Student: The target is a low molecular weight phosphatase family protein from Microbacterium.

Target sequence: MLKIMTVCTGNICRSPLAEVLLRARLKGSPIEVVSRGTHALVDRPMTAETLERAILHGADRDVSLAHRGALLREDDLRDVDLVLAMTREHRAHVVDLAPPKVRSAFTLLEFARLARVVSDEELESAAADVRGGKHRYALMRDHLAALRGELGPLSRAAEYDVPDPYRRGDDAYDRASELLVPAVDAVTRVMRLAVSRTRA

Starting nanobody, numbered sequentially: QVQLQESGGGLVQAGGSLRLSCAGSGRTSSIYAMAWFRQAPGKEREFVSSINVEDDSTVYRDSVKGRFTIARDNAANAVYLQMNSLKPEDTAVYYCAAAGNGSSRIYWGQGTQVTVSS

Predicted structure:
């Protein structure tokens, strides 16, 4: 089973929002989604503003209410196929904890940018004649990673990082969501393509 | 842009009923979810109920299940909250909210006061 982990600092705003939206978008797929914080507010629920956005953007209410902040530990990364860090600093923390994950860790916004410049046909061609969602995903991931060199580096932090909305009011949560929600949709598209041929 | 206007609030005795309305105007064709939230003085804003406009699925806060009903008018991009068996703890300002494609921001109404006297 493919496993995705989203990572932010406190694990009460950005990473749980991404987690529960991915769960909702990927419902019925053989894909597990979890989230962790680099400096988590352990056992704290989502903030009210996070829960509002989760529900209105289609996440399951009960799943969202059940969320509790959890600290990222090295052992949590062992079986993770894709890490989606909310910022470059979060990605760096993941790679420091588990250097072998360097190929599996992206910022959410960078992964989404790479996904948007490739067609479904290109992704399917990268995974042609391969069965198994993990193997198909890994080939699609490697194709996207190769494009990173072709597209060049992004010039601004906002093109990599979802800003931290904690204690900054509704406008900050809206700015974070405007980046995060479409990026989740881009991830969903790739992951659905990866698992779509496992049955046929 | 979406603008939301609530109506139907007021003072009611415990056990009574109210029906809140929320009308959307502006770029309403992009709305895919509408919801009611409420905020009592000194408390955080909390979820009450939502409806998905694509499949009409509904969600309720546990404390209002069986007492409150959310529904929408497809033609008007309006949402209603029928509130029955009201309790003093339901006293709050009730806000209509909407989520739309394209912006991913939440649009909020200005709120309508509901007061339930014992």
């Amino acid at each position: 089973m493919l496993k995705i982990m989203t990572v932010c600092t406190g694990n009460i705003c950005r990473s749980p929002l991404a987690e529960v939206l991915l769960r909702a978008r990927l419902k019925g797929s053989p894909i597990e989604v979890v989230s962790r914080g680099t400096h988590a507010l352990v056992d704290r629920p989502m903030t009210a503003e996070t829960l509002e956005r989760a529900i209105l953007h289609g996440a399951d209410r009960d799943v969202s209410l059940a969320h509790r902040g959890a600290l990222l530990r090295e052992d949590d990364l062992r079986d993770v196929d894709l890490v989606l860090a909310m910022t470059r600093e979060h990605r760096a923390h993941v790679v420091d904890l588990a250097p072998p994950k360097v190929r599996s860790a992206f910022t959410l916004l960078e992964f989404a940018r790479l996904a948007r410049v490739v067609s479904d046909e290109e992704l399917e061609s990268a995974a042609a004649d391969v069965r198994g969602g993990k193997h198909r995903y890994a080939l699609m991931r490697d194709h996207l990673a190769a494009l990173r060199g072709e597209l060049g580096p992004l010039s601004r932090a906002a093109e990599y990082d979802v800003p931290d909305p904690y204690r900054r009011g509704d406008d900050a949560y809206d700015r974070a969501s405007e980046l995060l929600v479409p990026a989740v949709d881009a991830v969903t598209r790739v992951m659905r393509l990866a698992v779509s041929r496992t049955r046929a | 842009q979406v603008q939301l206007q609530e109506s139907g609030g007021g003072l009611v005795q415990a056990g009574g009923s109210l029906r809140l309305s929320c009308a959307g105007s502006g770029r309403t064709s992009s709305i895919y979810a509408m919801a009611w939230f409420r905020q009592a003085p000194g408390k955080e804003r909390e979820f009450v109920s939502s409806i998905n406009v694509e499949d009409d699925s509904t969600v309720y806060r546990d404390s209002v299940k069986g007492r409150f009903t959310i529904a929408r008018d497809n033609a008007a991009n309006a949402v209603y909250l029928q509130m029955n068996s009201l309790k003093p703890e339901d006293t709050a300002v009730y806000y209509c909210a909407a989520a739309g494609n394209g912006s991913s921001r939440i649009y909020w109404g200005q709120g309508t006061q509901v007061t339930v006297s014992s």

All structures and binding outcomes here are computational predictions, not measurements.

What does Ser104→Leu in the nanobody's CDR3 do?

Tutor: It is predicted to be strongly deleterious. Ser104 lies against the target's Glu178 and Val181, and its backbone hydrogen-bonds to the target's His57. With leucine, no reliable binding mode emerges, perhaps because the larger side chain lacks room.

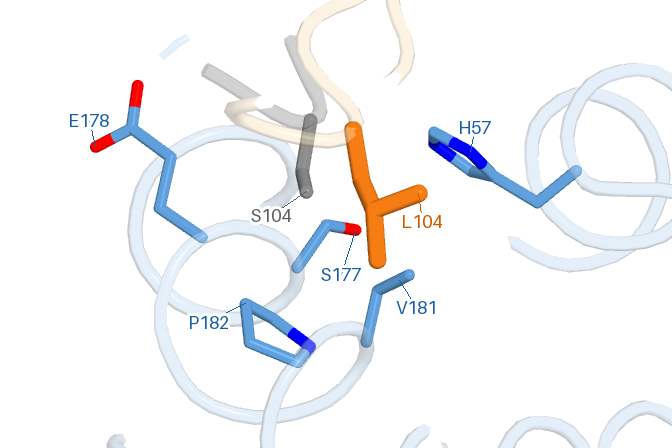
Ser104→Leu overlaid on the reference pose near target His57, Glu178 and Val181, with the old side chain gray, the new one orange and target residues blue. These views use one predicted model apiece and draw its polar contacts as dashes; only those that persist from model to model count as bonds in the text.

Student: And Ser103→Gly + Ser104→Glu?

Tutor: This variant is expected to bind much more weakly, with no clear placement. Ser103 only grazes the target's Glu178. Glutamate at 104 would bring bulk and like charge toward that same residue, though either substitution could be responsible.

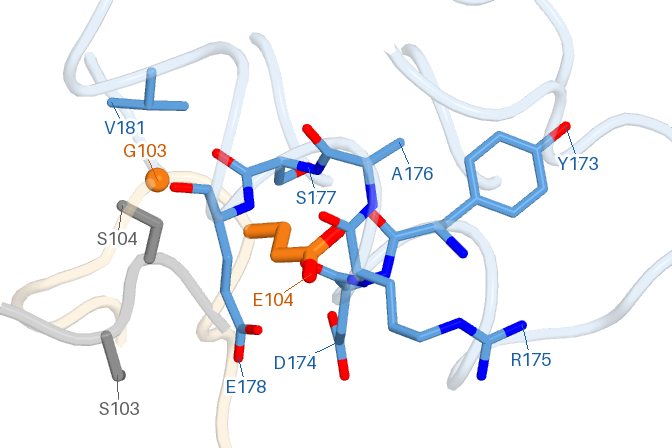
Ser103→Gly + Ser104→Glu overlaid on the reference pose near target Asp174, Ser177 and Glu178.

Student: What about Ala33→Phe in CDR1?

Tutor: It is expected to reduce affinity sharply. Ala33 just reaches the target's Leu56. An aromatic ring could suit a leucine chemically, but the complex becomes uncertain, suggesting that this one is too big.

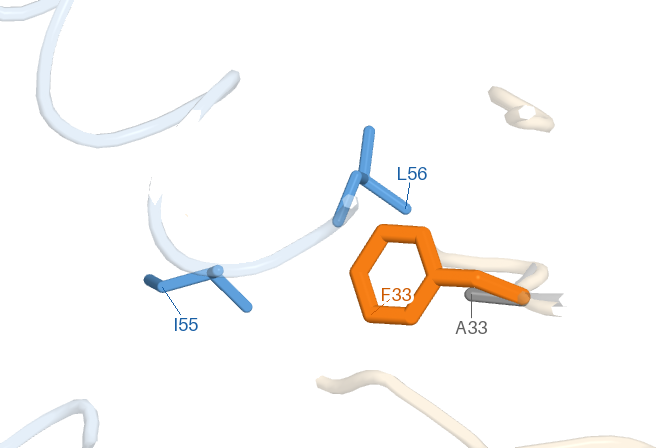
Ala33→Phe overlaid on the reference pose near target Ile55 and Leu56.

Student: How does Ser50→Asp + Ala97→Val fare?

Tutor: It is expected to be a far weaker binder, without a dependable pose. Ser50 in CDR2 brushes the target's Ile55, and Ala97 in CDR3 brushes its Leu56. A charge beside this hydrophobic patch may be costly, or valine may crowd it.

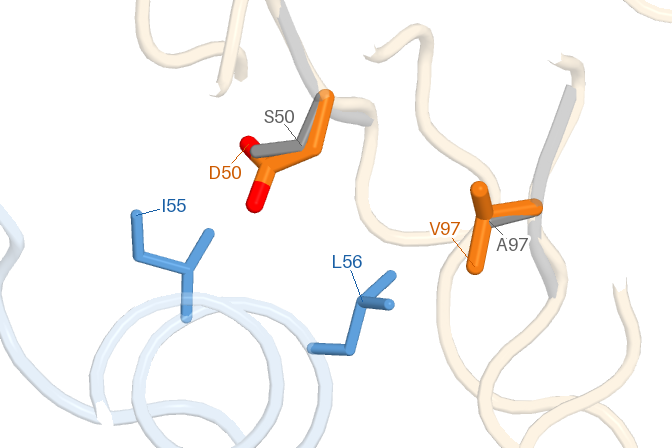
Ser50→Asp + Ala97→Val overlaid on the reference pose near target Ile55 and Leu56.

Student: What happens with Tyr32→Asn + Arg105→Tyr?

Tutor: The pair is predicted to be highly deleterious. In CDR1, Tyr32 rests against the target's His57 and hydrogen-bonds to it, while Arg105 in CDR3 forms salt bridges with the target's Asp171 and Asp174. Tyrosine cannot replace that charge pairing, but the variant's placement is unresolved and the two effects cannot be separated.

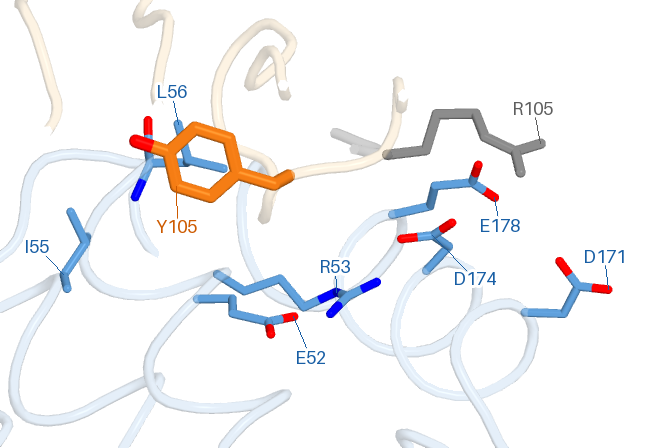
Arg105→Tyr overlaid on the reference pose near target Asp171, Asp174 and Glu178.

Student: And Tyr32→Glu alone?

Tutor: Binding is predicted to be much weaker, and the nanobody finds no convincing position. Glutamate removes the ring that meets the target's His57 and adds negative charge near a partly acidic surface. Either might matter.

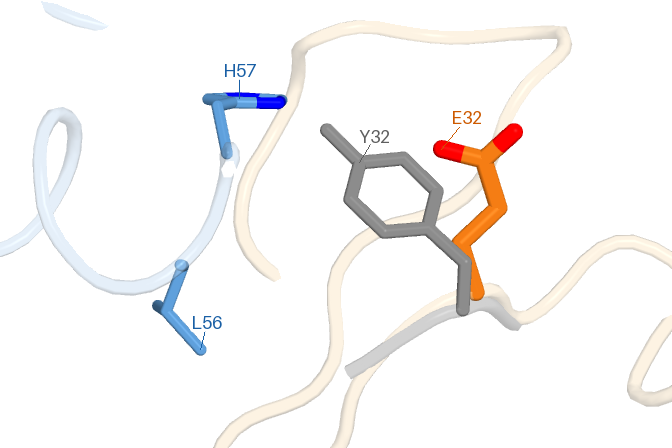
Tyr32→Glu near target Leu56 and His57.

Student: What does Ser104→Asn do?

Tutor: It is expected to reduce affinity greatly, again leaving the pose uncertain. Asparagine is polar like serine, yet fares poorly like leucine. That points to limited space beside the target's His57, Glu178 and Val181.

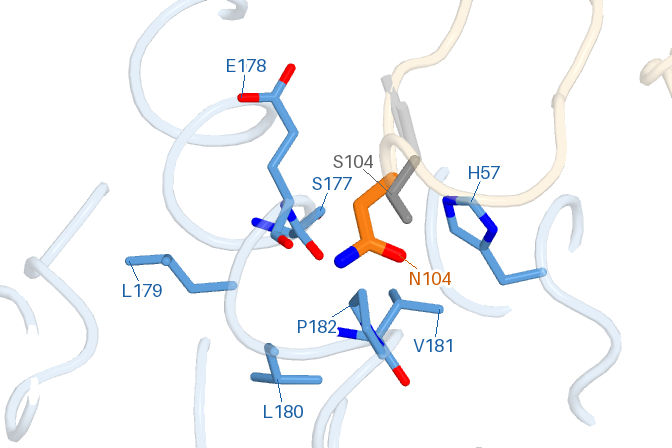
Ser104→Asn overlaid on the reference pose near target His57, Glu178 and Val181.

Student: How about Ser30→Val + Ser103→Thr?

Tutor: This is predicted to be roughly neutral, so the starting design remains the reference. Position 30 in CDR1 makes no lasting target contact with either residue, and Thr103 skims the target's Glu178 as serine does. Arg105 loses its salt bridge to the target's Asp171 at little apparent cost.

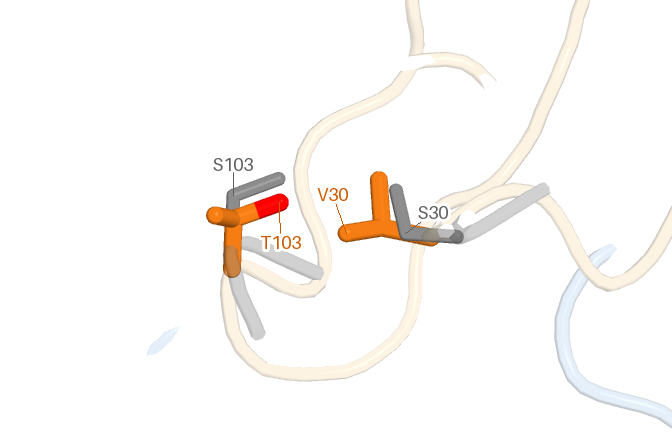
Ser30→Val + Ser103→Thr, with no target residue near enough to be drawn.

Student: And Ser50→Val + Ile106→Arg?

Tutor: The variant is predicted to bind far more weakly, with no trustworthy arrangement. Ile106 in CDR3 nestles against the target's Arg53 and Leu56, and its backbone hydrogen-bonds to the target's Asp174. Arginine would put positive charge beside Arg53 and remove a hydrophobic partner for Leu56. That is a plausible cause, although Val50, near the target's Ile55, may contribute.

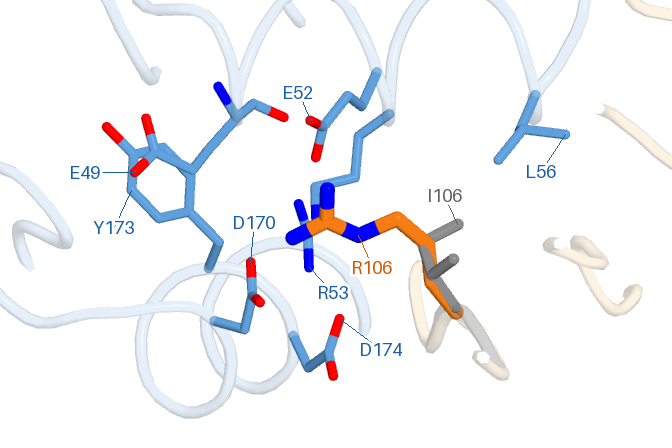
Ile106→Arg overlaid on the reference pose near target Arg53, Leu56 and Asp174.

Student: What about Ala99→Gly + Ser104→Gly, both in CDR3?

Tutor: Together they are expected to enhance affinity greatly, and this variant becomes the reference. Ala99 presses against the target's Leu56, whereas Gly99 only grazes Leu56 and His57. Gly104 gives up serine's contacts, and its backbone hydrogen-bonds to the target's Ser177 instead of His57.

Nearby, Ala97 now settles against Leu56. Arg105 gains packing and a salt bridge with the target's Glu178, losing its bridge to Asp171 and its packing against Asp174. Tyr32 loses its hydrogen bond to His57. Glycine's small size and backbone freedom may let the loop seat better, but neither substitution can take the credit alone.

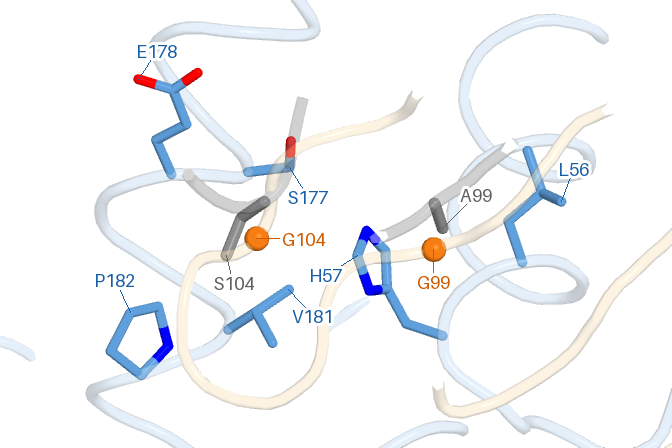
Ala99→Gly + Ser104→Gly near target Leu56, His57, Ser177 and Glu178.

Student: From that reference, what does Tyr32→Lys + Gly104→Pro do?

Tutor: It is predicted to be strongly deleterious. Tyr32 lies against the target's His57 and Gly58, while lysine keeps no stable contact. Pro104 trades the backbone hydrogen bond to the target's Ser177 for one to His57, and leans on its Glu178 and Pro182. Arg105 stops packing against Glu178. This variant alone cannot show which substitution is responsible.

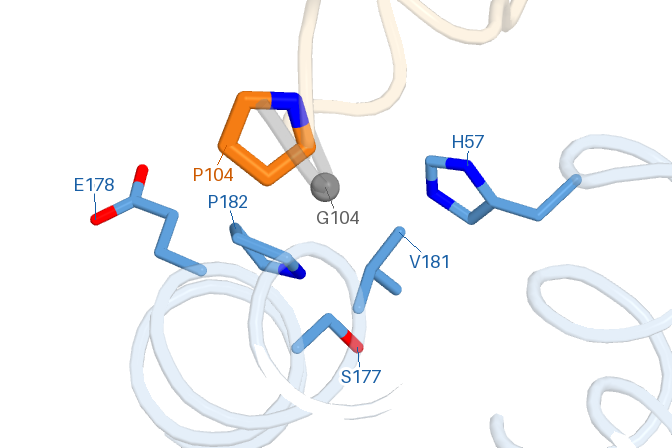
Gly104→Pro near target His57, Ser177, Glu178 and Pro182.

Student: And Gly99→Leu?

Tutor: It is expected to be a much weaker binder. Gly99 sits at the edge of the target's Leu56 and His57, and leucine yields no credible complex. Its side chain probably holds the loop away.

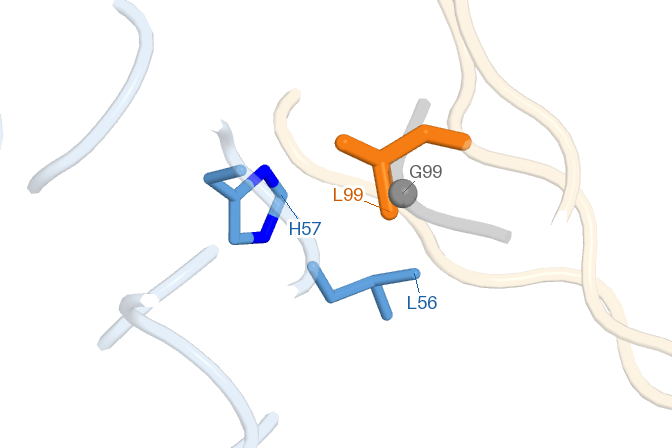
Gly99→Leu near target Leu56 and His57.

Student: What about Gly99→Ile?

Tutor: This too is expected to reduce affinity sharply, with the pose undetermined. Branching closer to the backbone is no remedy, so the space by the target's Leu56 and His57 seems to need a very small residue.

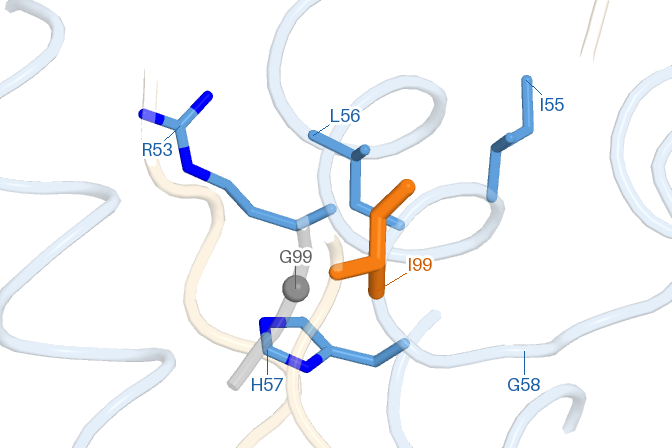
Gly99→Ile overlaid on the reference pose near target Leu56, His57 and Gly58.

Student: How does Gly104→Pro fare by itself?

Tutor: It is predicted to bind far more weakly, even without Lys32. Proline again swaps the hydrogen bond to the target's Ser177 for one to His57 and meets Glu178 and Pro182. Added contact is evidently not enough. Its ring takes up space and restricts the backbone, which may keep the loop from its preferred shape.

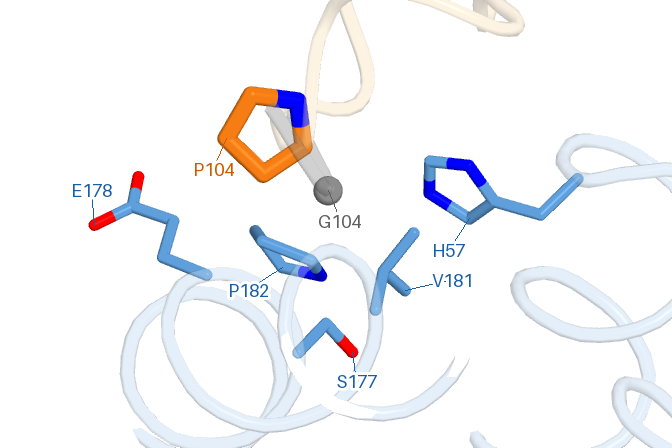
Gly104→Pro near target His57, Ser177, Glu178 and Pro182.

Student: What happens with Tyr32→Arg?

Tutor: It is predicted to be beneficial and becomes the reference, keeping both glycines. Arg32 gives up tyrosine's packing against the target's His57 and Gly58 and comes near the target's Arg25, a like charge, so its own contacts do not explain the gain. However, the backbone of the nanobody's Gly100 now hydrogen-bonds to His57 and to the backbone of Leu56. The benefit may therefore come indirectly, through how CDR3 sits.

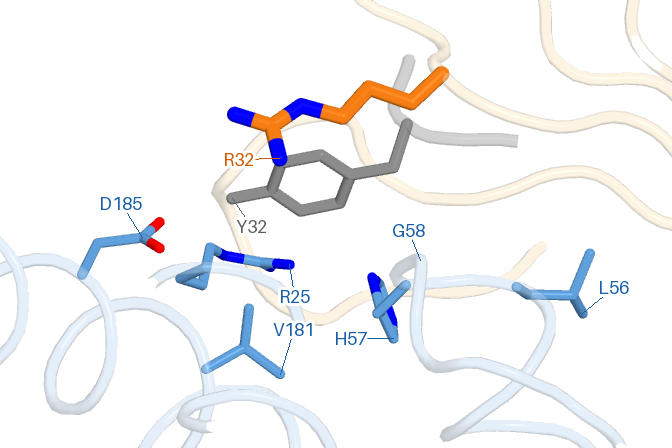
Tyr32→Arg near target Arg25, Leu56, His57 and Gly58.

Student: And Ala33→Val?

Tutor: This is expected to enhance affinity, so it is carried forward. Ala33 now sits against the target's Leu56, and valine keeps that contact with more hydrophobic surface. It plausibly fills a gap too small for phenylalanine, although that substitution was made in the starting design. Arg32 also no longer lies close to the target's Arg25, which may help.

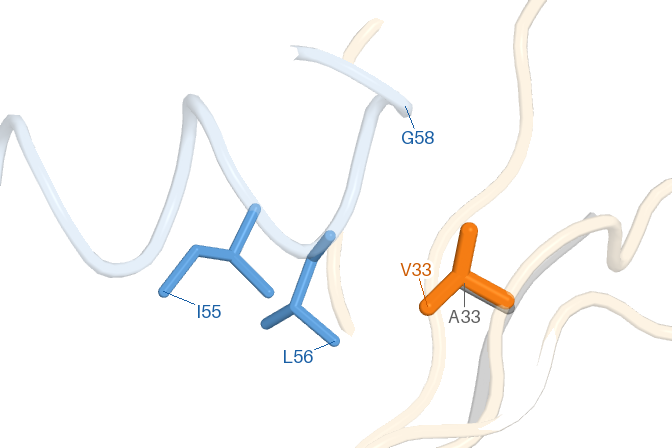
Ala33→Val near target Ile55, Leu56 and Gly58.

Student: Which design is best overall?

Tutor: The one carrying Tyr32→Arg + Ala33→Val + Ala99→Gly + Ser104→Gly. It has a confidently modelled interface and is predicted to bind far more tightly than the starting nanobody.

Final sequence: QVQLQESGGGLVQAGGSLRLSCAGSGRTSSIRVMAWFRQAPGKEREFVSSINVEDDSTVYRDSVKGRFTIARDNAANAVYLQMNSLKPEDTAVYYCAAGGNGSGRIYWGQGTQVTVSS

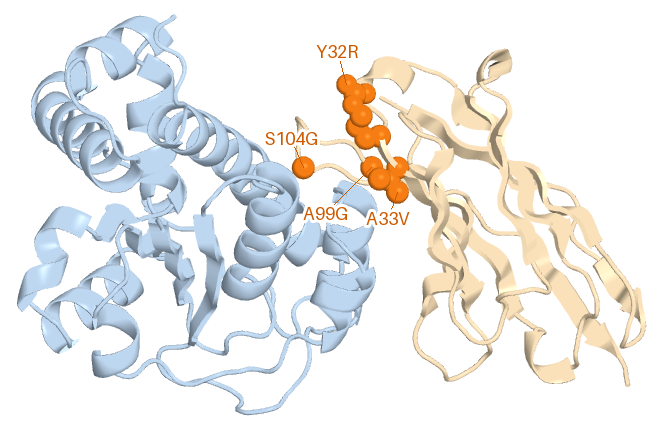
The final complex, with the target pale blue, the nanobody pale orange and side chains that differ from the start as orange spheres.

Student: What does this target want from a binder?

Tutor: The predictions favor a close hydrophobic fit around the target's Leu56, supplied by the nanobody's Val33, Phe37, Ala97 and Ile106. Ile106 also meets the target's Arg53 and His57. Alongside, the nanobody's Phe37 and Trp108 cover the target's Glu52, Phe47 its Ile55 and Arg61, and Val59 its Arg61.

They favor positive side chains facing the acidic residues: the nanobody's Arg45 pairs with the target's Glu52 and Asp170, and Arg105 with its Glu178. In CDR3 they favor glycine at 99 and 104, with the backbones of Gly100 and Gly104 hydrogen-bonding to the target's His57 in the final model. Arginine is preferred at 32 despite making no steady contact there.

They disfavor bulk at nanobody positions 99 and 104, proline at 104, phenylalanine at 33 and glutamate at 32. Removing the charge at 105 or adding one at 50 or 106 also looks risky, though that evidence comes only from paired substitutions.